Designing a minibinder against Streptomyces RibD

The target is the riboflavin biosynthesis protein RibD from Streptomyces.

Target sequence: MRIRARLSMSADGYVTTPNGWPALTADPAFVSGESHGIREFLADCEAALMGRTTFEPALNNTRWPWPDLDVFVLGSHRPEGTPDHVTTDSDPVRLLEKIRAANKGGDVHLVGGPRTIGTFHALGALDRLELVVLPLLFGAGTRLTPALDADTGLTFRSQRALPGGSVEIVYSCEGSRADLPGRPASQR

Starting binder sequence: GKELDELAKEYKKLKKEYDEVADKHDSGEDVSPARIRALLKRMNKYMGAAQFQLMVADNLGEYDKDEVKKVRKRHREMMAKMSKLQRILQ

The two are predicted to dock like this:
Amino acid sequence: MRIRARLSMSADGYVTTPNGWPALTADPAFVSGESHGIREFLADCEAALMGRTTFEPALNNTRWPWPDLDVFVLGSHRPEGTPDHVTTDSDPVRLLEKIRAANKGGDVHLVGGPRTIGTFHALGALDRLELVVLPLLFGAGTRLTPALDADTGLTFRSQRALPGGSVEIVYSCEGSRADLPGRPASQR
Amino acid sequence: GKELDELAKEYKKLKKEYDEVADKHDSGEDVSPARIRALLKRMNKYMGAAQFQLMVADNLGEYDKDEVKKVRKRHREMMAKMSKLQRILQ
């Protein structure tokens, strides 16, 4: 099981526009379902992990966004109308334990937002950071880890060019610095 | 679907109100900061709803590509309008 975050980012390092929207929303060359590798990524996943504010809009949507994934939600409360198959918890450590206990060998999509990604990264639970670097400069916005800078190295895994001039870069977060105490390096 | 139709209707309302505010400001007339803040709040709600539908389209892959492309274009246009309104408030 790997917990994987996939984010778009401007070439100058912002995961949101200056107004706070996901960076890919600014890319005029983006084609949903065809460009940026999201369907390939989701095909490897059995679960989705997200914050409550990312989850809540699904409750009133006519189409369920995650039909083939187990859904796990970090938030202070279980939203009214949450389907029985959705797992909620206010404690990220307990939620991670529930994810691991339910896992059947597939990967976990850490959907977001950035604060939730930061929470699980700080726990050492983020295994892969997959960035889609857009051919755009924003000049302002949100950094990938907006709460605190973590002095954690990343291990390069792969890169490829995507349609429309974007570049996919895949990093491992495990064993990113050999001199850091505690976490063993992971071979992936 | 219904959500995309609702977004199209809301976009048209927001664009009309934006044009009124921008025209007044560009002509040198005063526009209430409270009116601009209320418009920005509605625009922000529109932006969240539109972004959610774009994520749904990415996840499911069952979508009208031309309709999604229009939603994406309008999302970018609304961001630009919001940025102008924020500058007016400064």

Every structure and every change in binding described here is a computed prediction, and none has been measured.

Up, down or flat: predicted binding with aspartate in place of the binder's Gly61 and asparagine in place of Arg72?

Result: Up. Arg72, in the third helix, lies against target Phe30 and hydrogen-bonds to target Ser32. The shorter asparagine stays against Phe30 and bonds to its backbone instead. Loop position 61 only grazes target Arg39 either way, but binder Ala57 and Asp58 gain hydrogen bonds nearby. Either substitution could be responsible, and both enter the parent sequence, on which later designs are built.

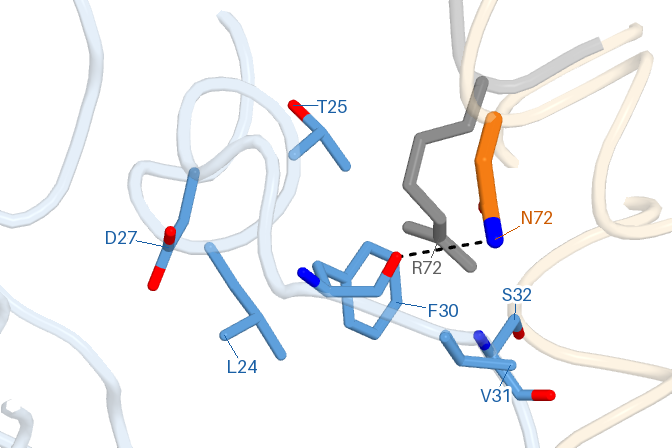
Asparagine in place of Arg72 near target Thr25, Phe30 and Ser32, with the old side chain gray, the new one orange and target residues blue. Throughout, dashed lines are the polar contacts of just the one model drawn; a bond that most other predictions lack is treated as absent in the text.

Does lysine in place of Glu3 strengthen binding to the target?

Result: No, predicted binding gets much weaker. Glu3, in the first helix, hydrogen-bonds to both the side chain and backbone of target Thr62. Lysine trades these for a bond to the backbone of target Asn60. Its amine cannot accept hydrogen bonds as a carboxylate does, which probably explains the loss. Glu3 stays.

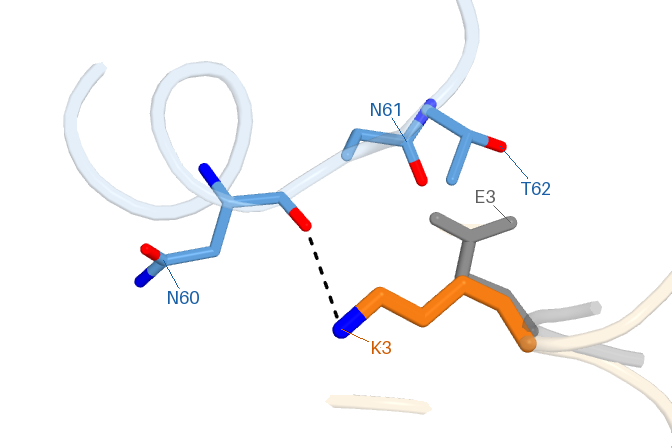
Lysine in place of Glu3, beside target Asn60, Asn61 and Thr62.

How does a design with glutamate in place of Lys2 and serine in place of Asp58 fare against the parent sequence?

Result: It is predicted to fare worse. Position 2 is marginal to the interface with either residue. Asp58, in the second helix, touches target Ile38 and hydrogen-bonds with target Gly33 and Arg39, whereas serine hardly reaches the surface. Binder Ala57 and Leu60 also lose backbone bonds to Arg39. Serine is the likelier cause, though it is not tested alone, and neither substitution is kept.

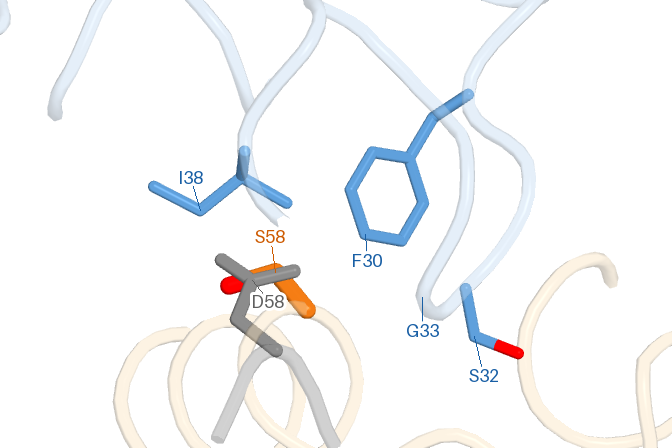
Serine in place of Asp58, near target Phe30, Ser32, Gly33 and Ile38.

Does aspartate in place of Glu62 reduce the binder's affinity?

Result: No, it leaves predicted affinity about as it is. This loop residue exchanges a hydrogen bond from its backbone to target Arg63 for a salt bridge with the same arginine. Charge and partner are preserved, so the exchange may be an even one. The parent sequence keeps Glu62.

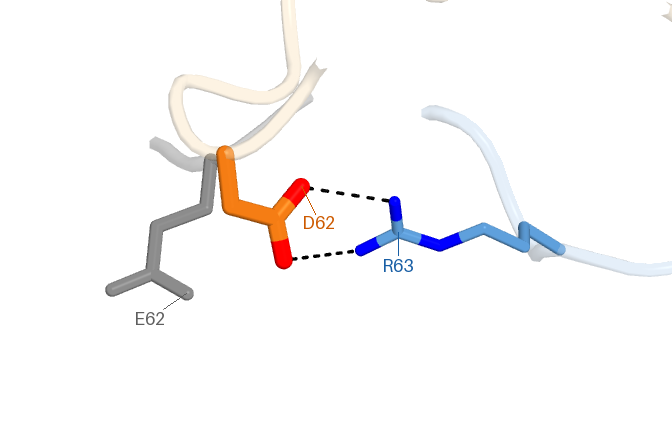
Aspartate in place of Glu62, next to target Arg63.

Is a design with histidine in place of Glu3 and methionine in place of Lys69 worth pursuing?

Result: No, it is predicted to bind far worse. Histidine retains glutamate's contacts with target Asn61 and Thr62, while methionine, in the third helix, gives up lysine's contact with target Val31. That small difference does not readily explain so large a drop. Each substitution also removes a charge, and their effects cannot be separated.

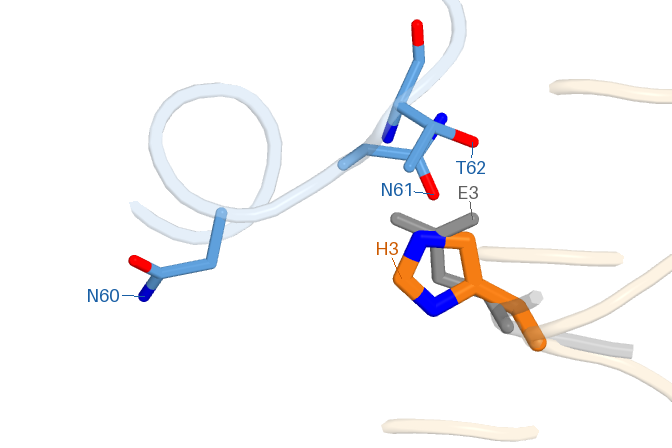
Histidine in place of Glu3, beside target Asn60, Asn61 and Thr62.

Up, down or flat: predicted binding with phenylalanine in place of Met47 and methionine in place of Lys69?

Result: Down, by a wide margin. Met47, in the second helix, rests against target Trp21. Phenylalanine does too and also reaches target Thr25, but binder His75 and Met79 lose touch with Trp21, perhaps crowded by the rigid ring. Met69 again loosens the contact with target Val31 and may share the blame. Both are dropped.

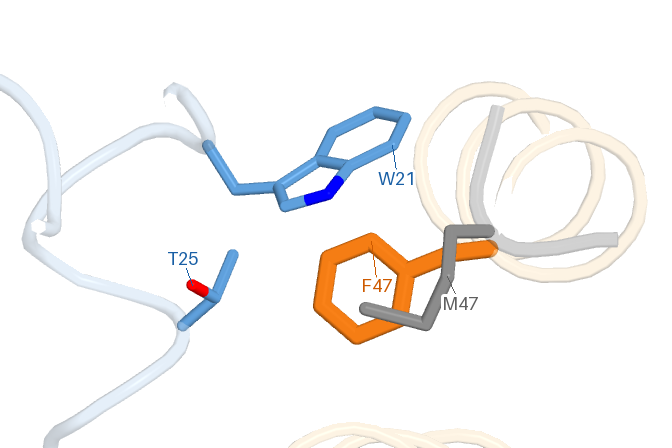
Phenylalanine in place of Met47, with target Trp21 and Thr25.

Do valine in place of Ala57 and glutamate in place of Asp61 strengthen binding?

Result: No, modelled binding gets weaker. Valine, in the second helix, keeps alanine's backbone bond to target Arg39 and adds contact with target Ser32. Either acid at 61 only brushes Arg39. These contacts do not explain the decline, and the parent sequence stands.

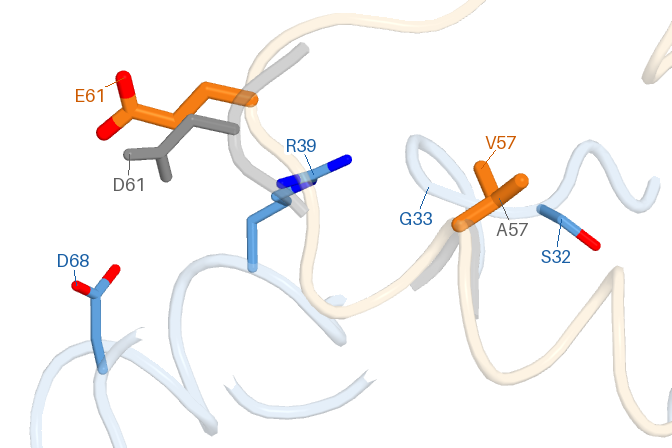
Valine in place of Ala57 and glutamate in place of Asp61, near target Ser32, Gly33 and Arg39.

How does a design with asparagine in place of Met79 compare with the parent sequence?

Result: It is predicted to fare better. Methionine, in the third helix, spreads across target Thr17, Asn19 and Trp21. Asparagine engages only Asn19 and hydrogen-bonds to it, while binder Gln86 loses its own bond there. An amide can both donate and accept hydrogen bonds, and that polar match appears to be worth more than methionine's broader contact. Asn79 joins the parent sequence.

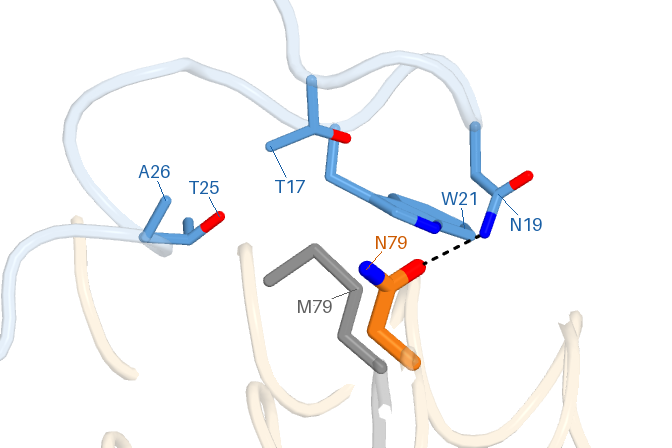
Asparagine in place of Met79, near target Thr17, Asn19 and Trp21.

Do histidine in place of Leu54 and threonine in place of Gln86 reduce affinity?

Result: No, computed affinity stays about the same. In the second helix, position 54 moves its contact from target Thr25 to target Phe30, plausibly an even trade. Position 86 remains at the fringe of target Asn19. Neither substitution is carried forward.

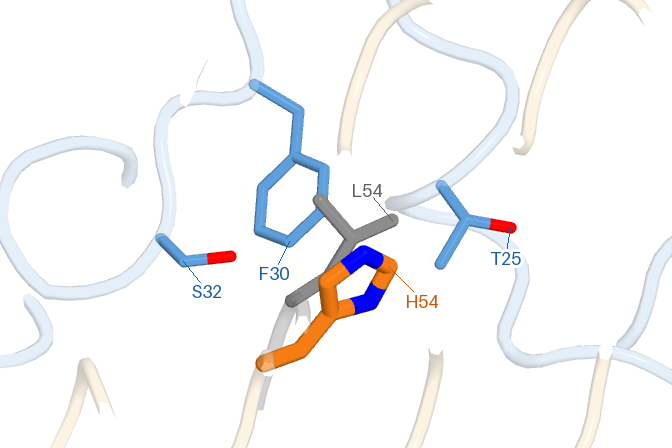
Histidine in place of Leu54, with target Thr25, Phe30 and Ser32.

Is a design with asparagine in place of Asp58 and tyrosine in place of Asn79 worth pursuing?

Result: No, it is expected to bind far worse. Asn58 still bonds to target Gly33 and adds a bond to target Ser32, but loses its charge and its contacts with target Phe30 and Arg39. Tyr79 abandons target Asn19 to lie across target Thr17, Thr25 and Ala26. Either lost polar interaction could account for the drop.

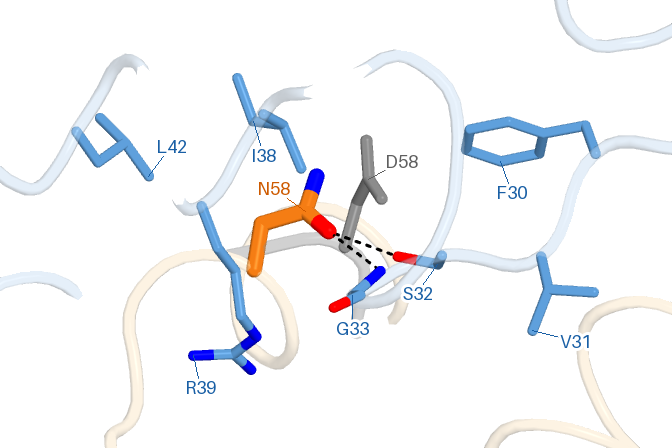
Asparagine in place of Asp58, among target Phe30, Ser32, Gly33, Ile38 and Arg39.

Up, down or flat: predicted binding with tryptophan in place of Asp61 and tyrosine in place of Arg76?

Result: Sharply down. In the model of the current parent sequence, Asp61 forms a salt bridge with target Arg39, which tryptophan can touch but cannot match in charge. Tyr76, in the third helix, meets target Ala26 and Pro28 just as arginine does. The missing salt bridge is a plausible cause, though tyrosine may contribute. Both are set aside.

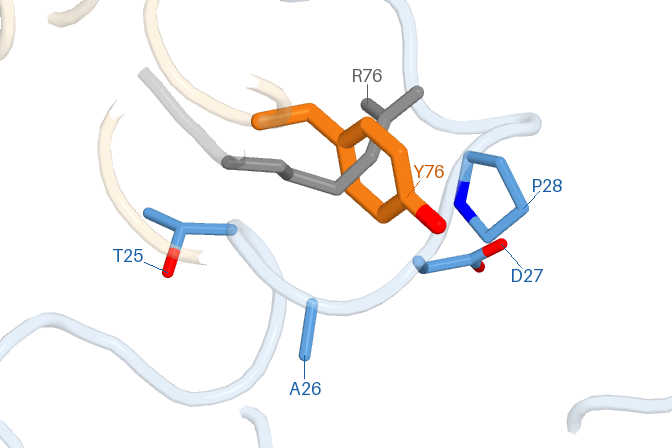
Tyrosine in place of Arg76, beside target Ala26 and Pro28.

Does tryptophan in place of Phe52 strengthen binding?

Result: No, predicted binding stays about the same. Phe52, in the second helix, sits against target Pro57, Ala58 and Asn61. The larger ring extends to target Pro65 and Trp66 and bonds to the backbone of target Arg63. Binder Glu3 meanwhile loses part of its hold on target Thr62, which may cancel the gain. Phe52 stays.

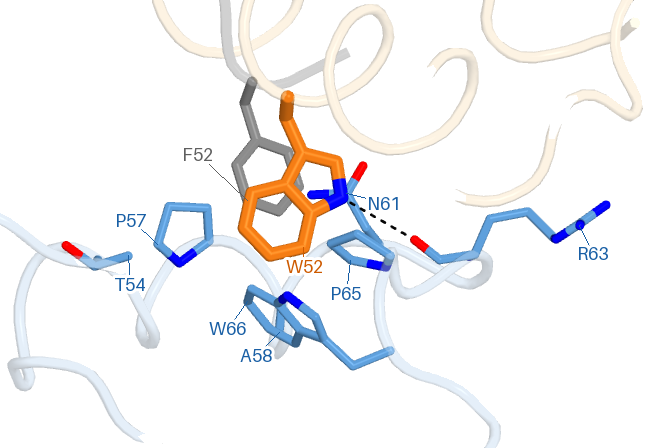
Tryptophan in place of Phe52, among target Pro57, Ala58, Asn61, Arg63, Pro65 and Trp66.

How does a design with asparagine in place of Glu62 and glycine in place of Asn72 fare against the parent sequence?

Result: It is predicted to fare about equally. Asn62 replaces a salt bridge to target Arg63 with a hydrogen bond. Glycine loses Asn72's contacts with target Thr25 and Phe30. Those contacts therefore seem dispensable, and the first design's gain may owe more to removing Arg72 or adding Asp61. The parent sequence is unchanged.

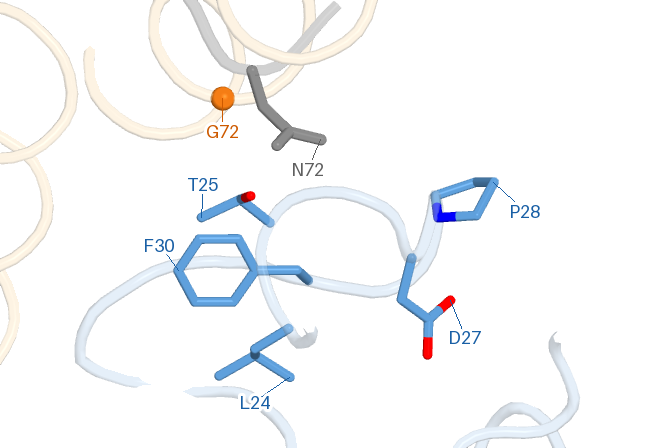
Glycine in place of Asn72, near target Thr25 and Phe30.

Does alanine in place of Phe52 reduce the binder's affinity?

Result: Yes, it greatly reduces predicted affinity. Alanine still touches target Pro57 and bonds through its backbone to target Asn61, but the ring's close fit against target Ala58 and Asn61 is gone. A methyl group probably leaves too much of this largely nonpolar patch uncovered. Phe52 is retained.

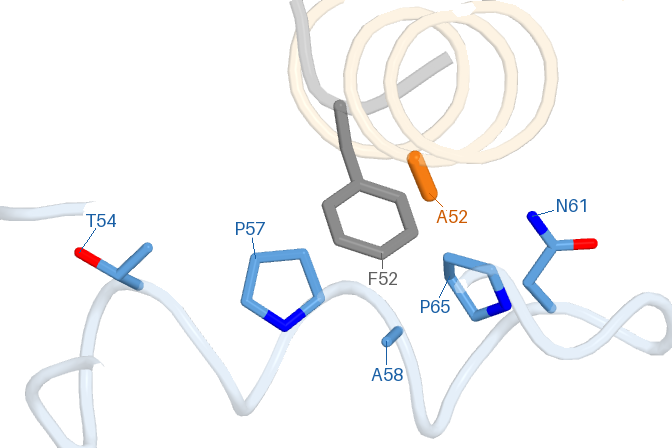
Alanine in place of Phe52, facing target Pro57, Ala58 and Asn61.

Is a design with aspartate in place of Glu3 and glutamate in place of Leu60 worth pursuing?

Result: No, it is predicted to bind worse. Aspartate preserves the hydrogen bonds to target Thr62. In the loop, Leu60 nestles against target Arg63 and Pro67 and bonds through its backbone to target Arg39, while glutamate offers only a salt bridge to Arg63. An exposed charge pair may not repay the lost nonpolar contact, although the shorter acid at position 3 could also matter.

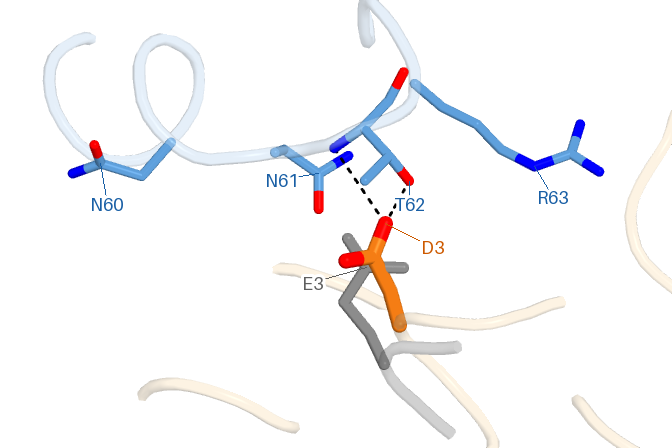
Aspartate in place of Glu3, beside target Asn61 and Thr62.

Up, down or flat: predicted binding with tryptophan in place of Phe52 and tyrosine in place of His75?

Result: Far down. Trp52 again reaches target Pro65 and Trp66, and Tyr75, in the third helix, keeps histidine's contacts with target Trp21 and Thr25. Binder Asp58 and Leu60, however, lose backbone bonds to target Arg39. Since tryptophan alone is neutral, suspicion falls on tyrosine or the combination, whose bulk may shift how the binder sits. Neither is kept.

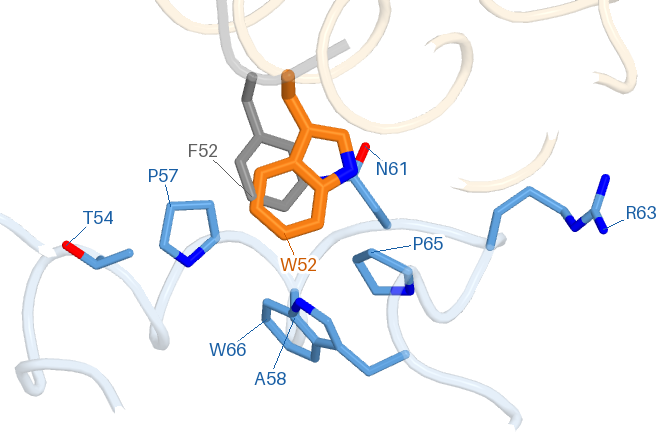
Tryptophan in place of Phe52, near target Pro57, Asn61, Pro65 and Trp66.

Do alanine in place of Asp58 and arginine in place of Tyr63 strengthen binding?

Result: No, computed binding gets much weaker. Alanine loses aspartate's contacts with target Phe30, Gly33, Ile38 and Arg39. The binder's loop residue Tyr63 leans on the target's Arg63, whereas its replacement brings a positive charge up to target Arg39. Lost hydrogen bonds and repulsion may both contribute, and the design is dropped.

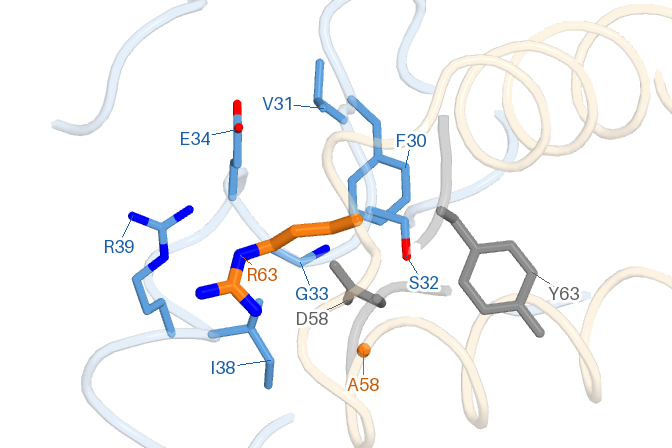
Alanine in place of Asp58 and arginine in place of Tyr63, near target Phe30, Gly33, Ile38 and Arg39.

How does a design with leucine in place of Phe52 compare with the parent sequence?

Result: It is predicted to fare worse, though the loss is smaller than with alanine. Leucine reaches the same target residues as phenylalanine, Pro57, Ala58 and Asn61, so the partners alone do not explain it. A broad, flat ring probably covers them better than a branched chain, which also fits the tolerance for tryptophan. Phe52 remains.

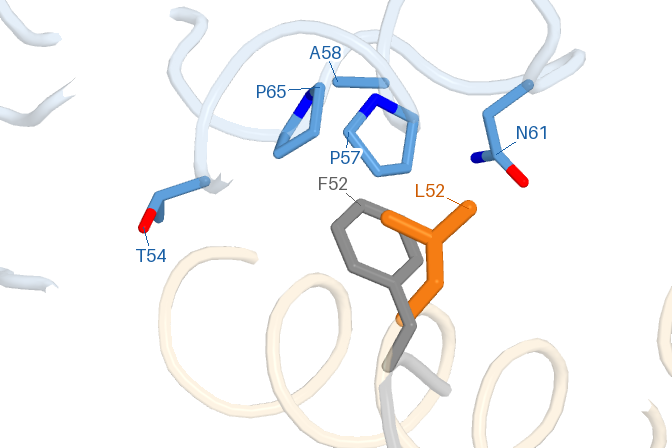
Leucine in place of Phe52, facing target Pro57, Ala58 and Asn61.

The best design overall is: GKELDELAKEYKKLKKEYDEVADKHDSGEDVSPARIRALLKRMNKYMGAAQFQLMVADNLDEYDKDEVKKVNKRHREMNAKMSKLQRILQ

It carries aspartate in place of Gly61, and asparagine in place of both Arg72 and Met79. It is predicted to bind far better than the starting binder, and its interface is modelled with confidence.

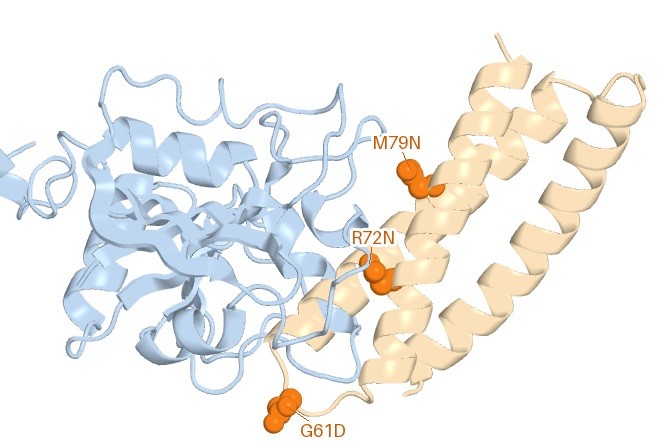
The whole final complex, with the target pale blue, the binder pale orange and side chains that differ from the start as orange spheres.

The clearest preferences in these predictions come from single substitutions. They favor an aromatic ring at binder position 52 over target Pro57, Ala58 and Asn61, glutamate rather than lysine at position 3 to hydrogen-bond with target Thr62, and asparagine at position 79 opposite target Asn19. Paired substitutions suggest, less firmly, aspartates at 58 and 61 around target Arg39, leucine at 60 against target Arg63 and Pro67, and lysine at 69. Binder positions 54, 62, 72 and 86 appear more tolerant.

The predictions disfavor a small or aliphatic side chain at 52 and, on paired evidence, removing acids or adding positive charge near target Arg39, or placing bulkier rings at binder positions 47, 75 and 79 around target Trp21. Extra contact alone does not reliably improve predicted binding, so a new side chain should be judged also by what it displaces.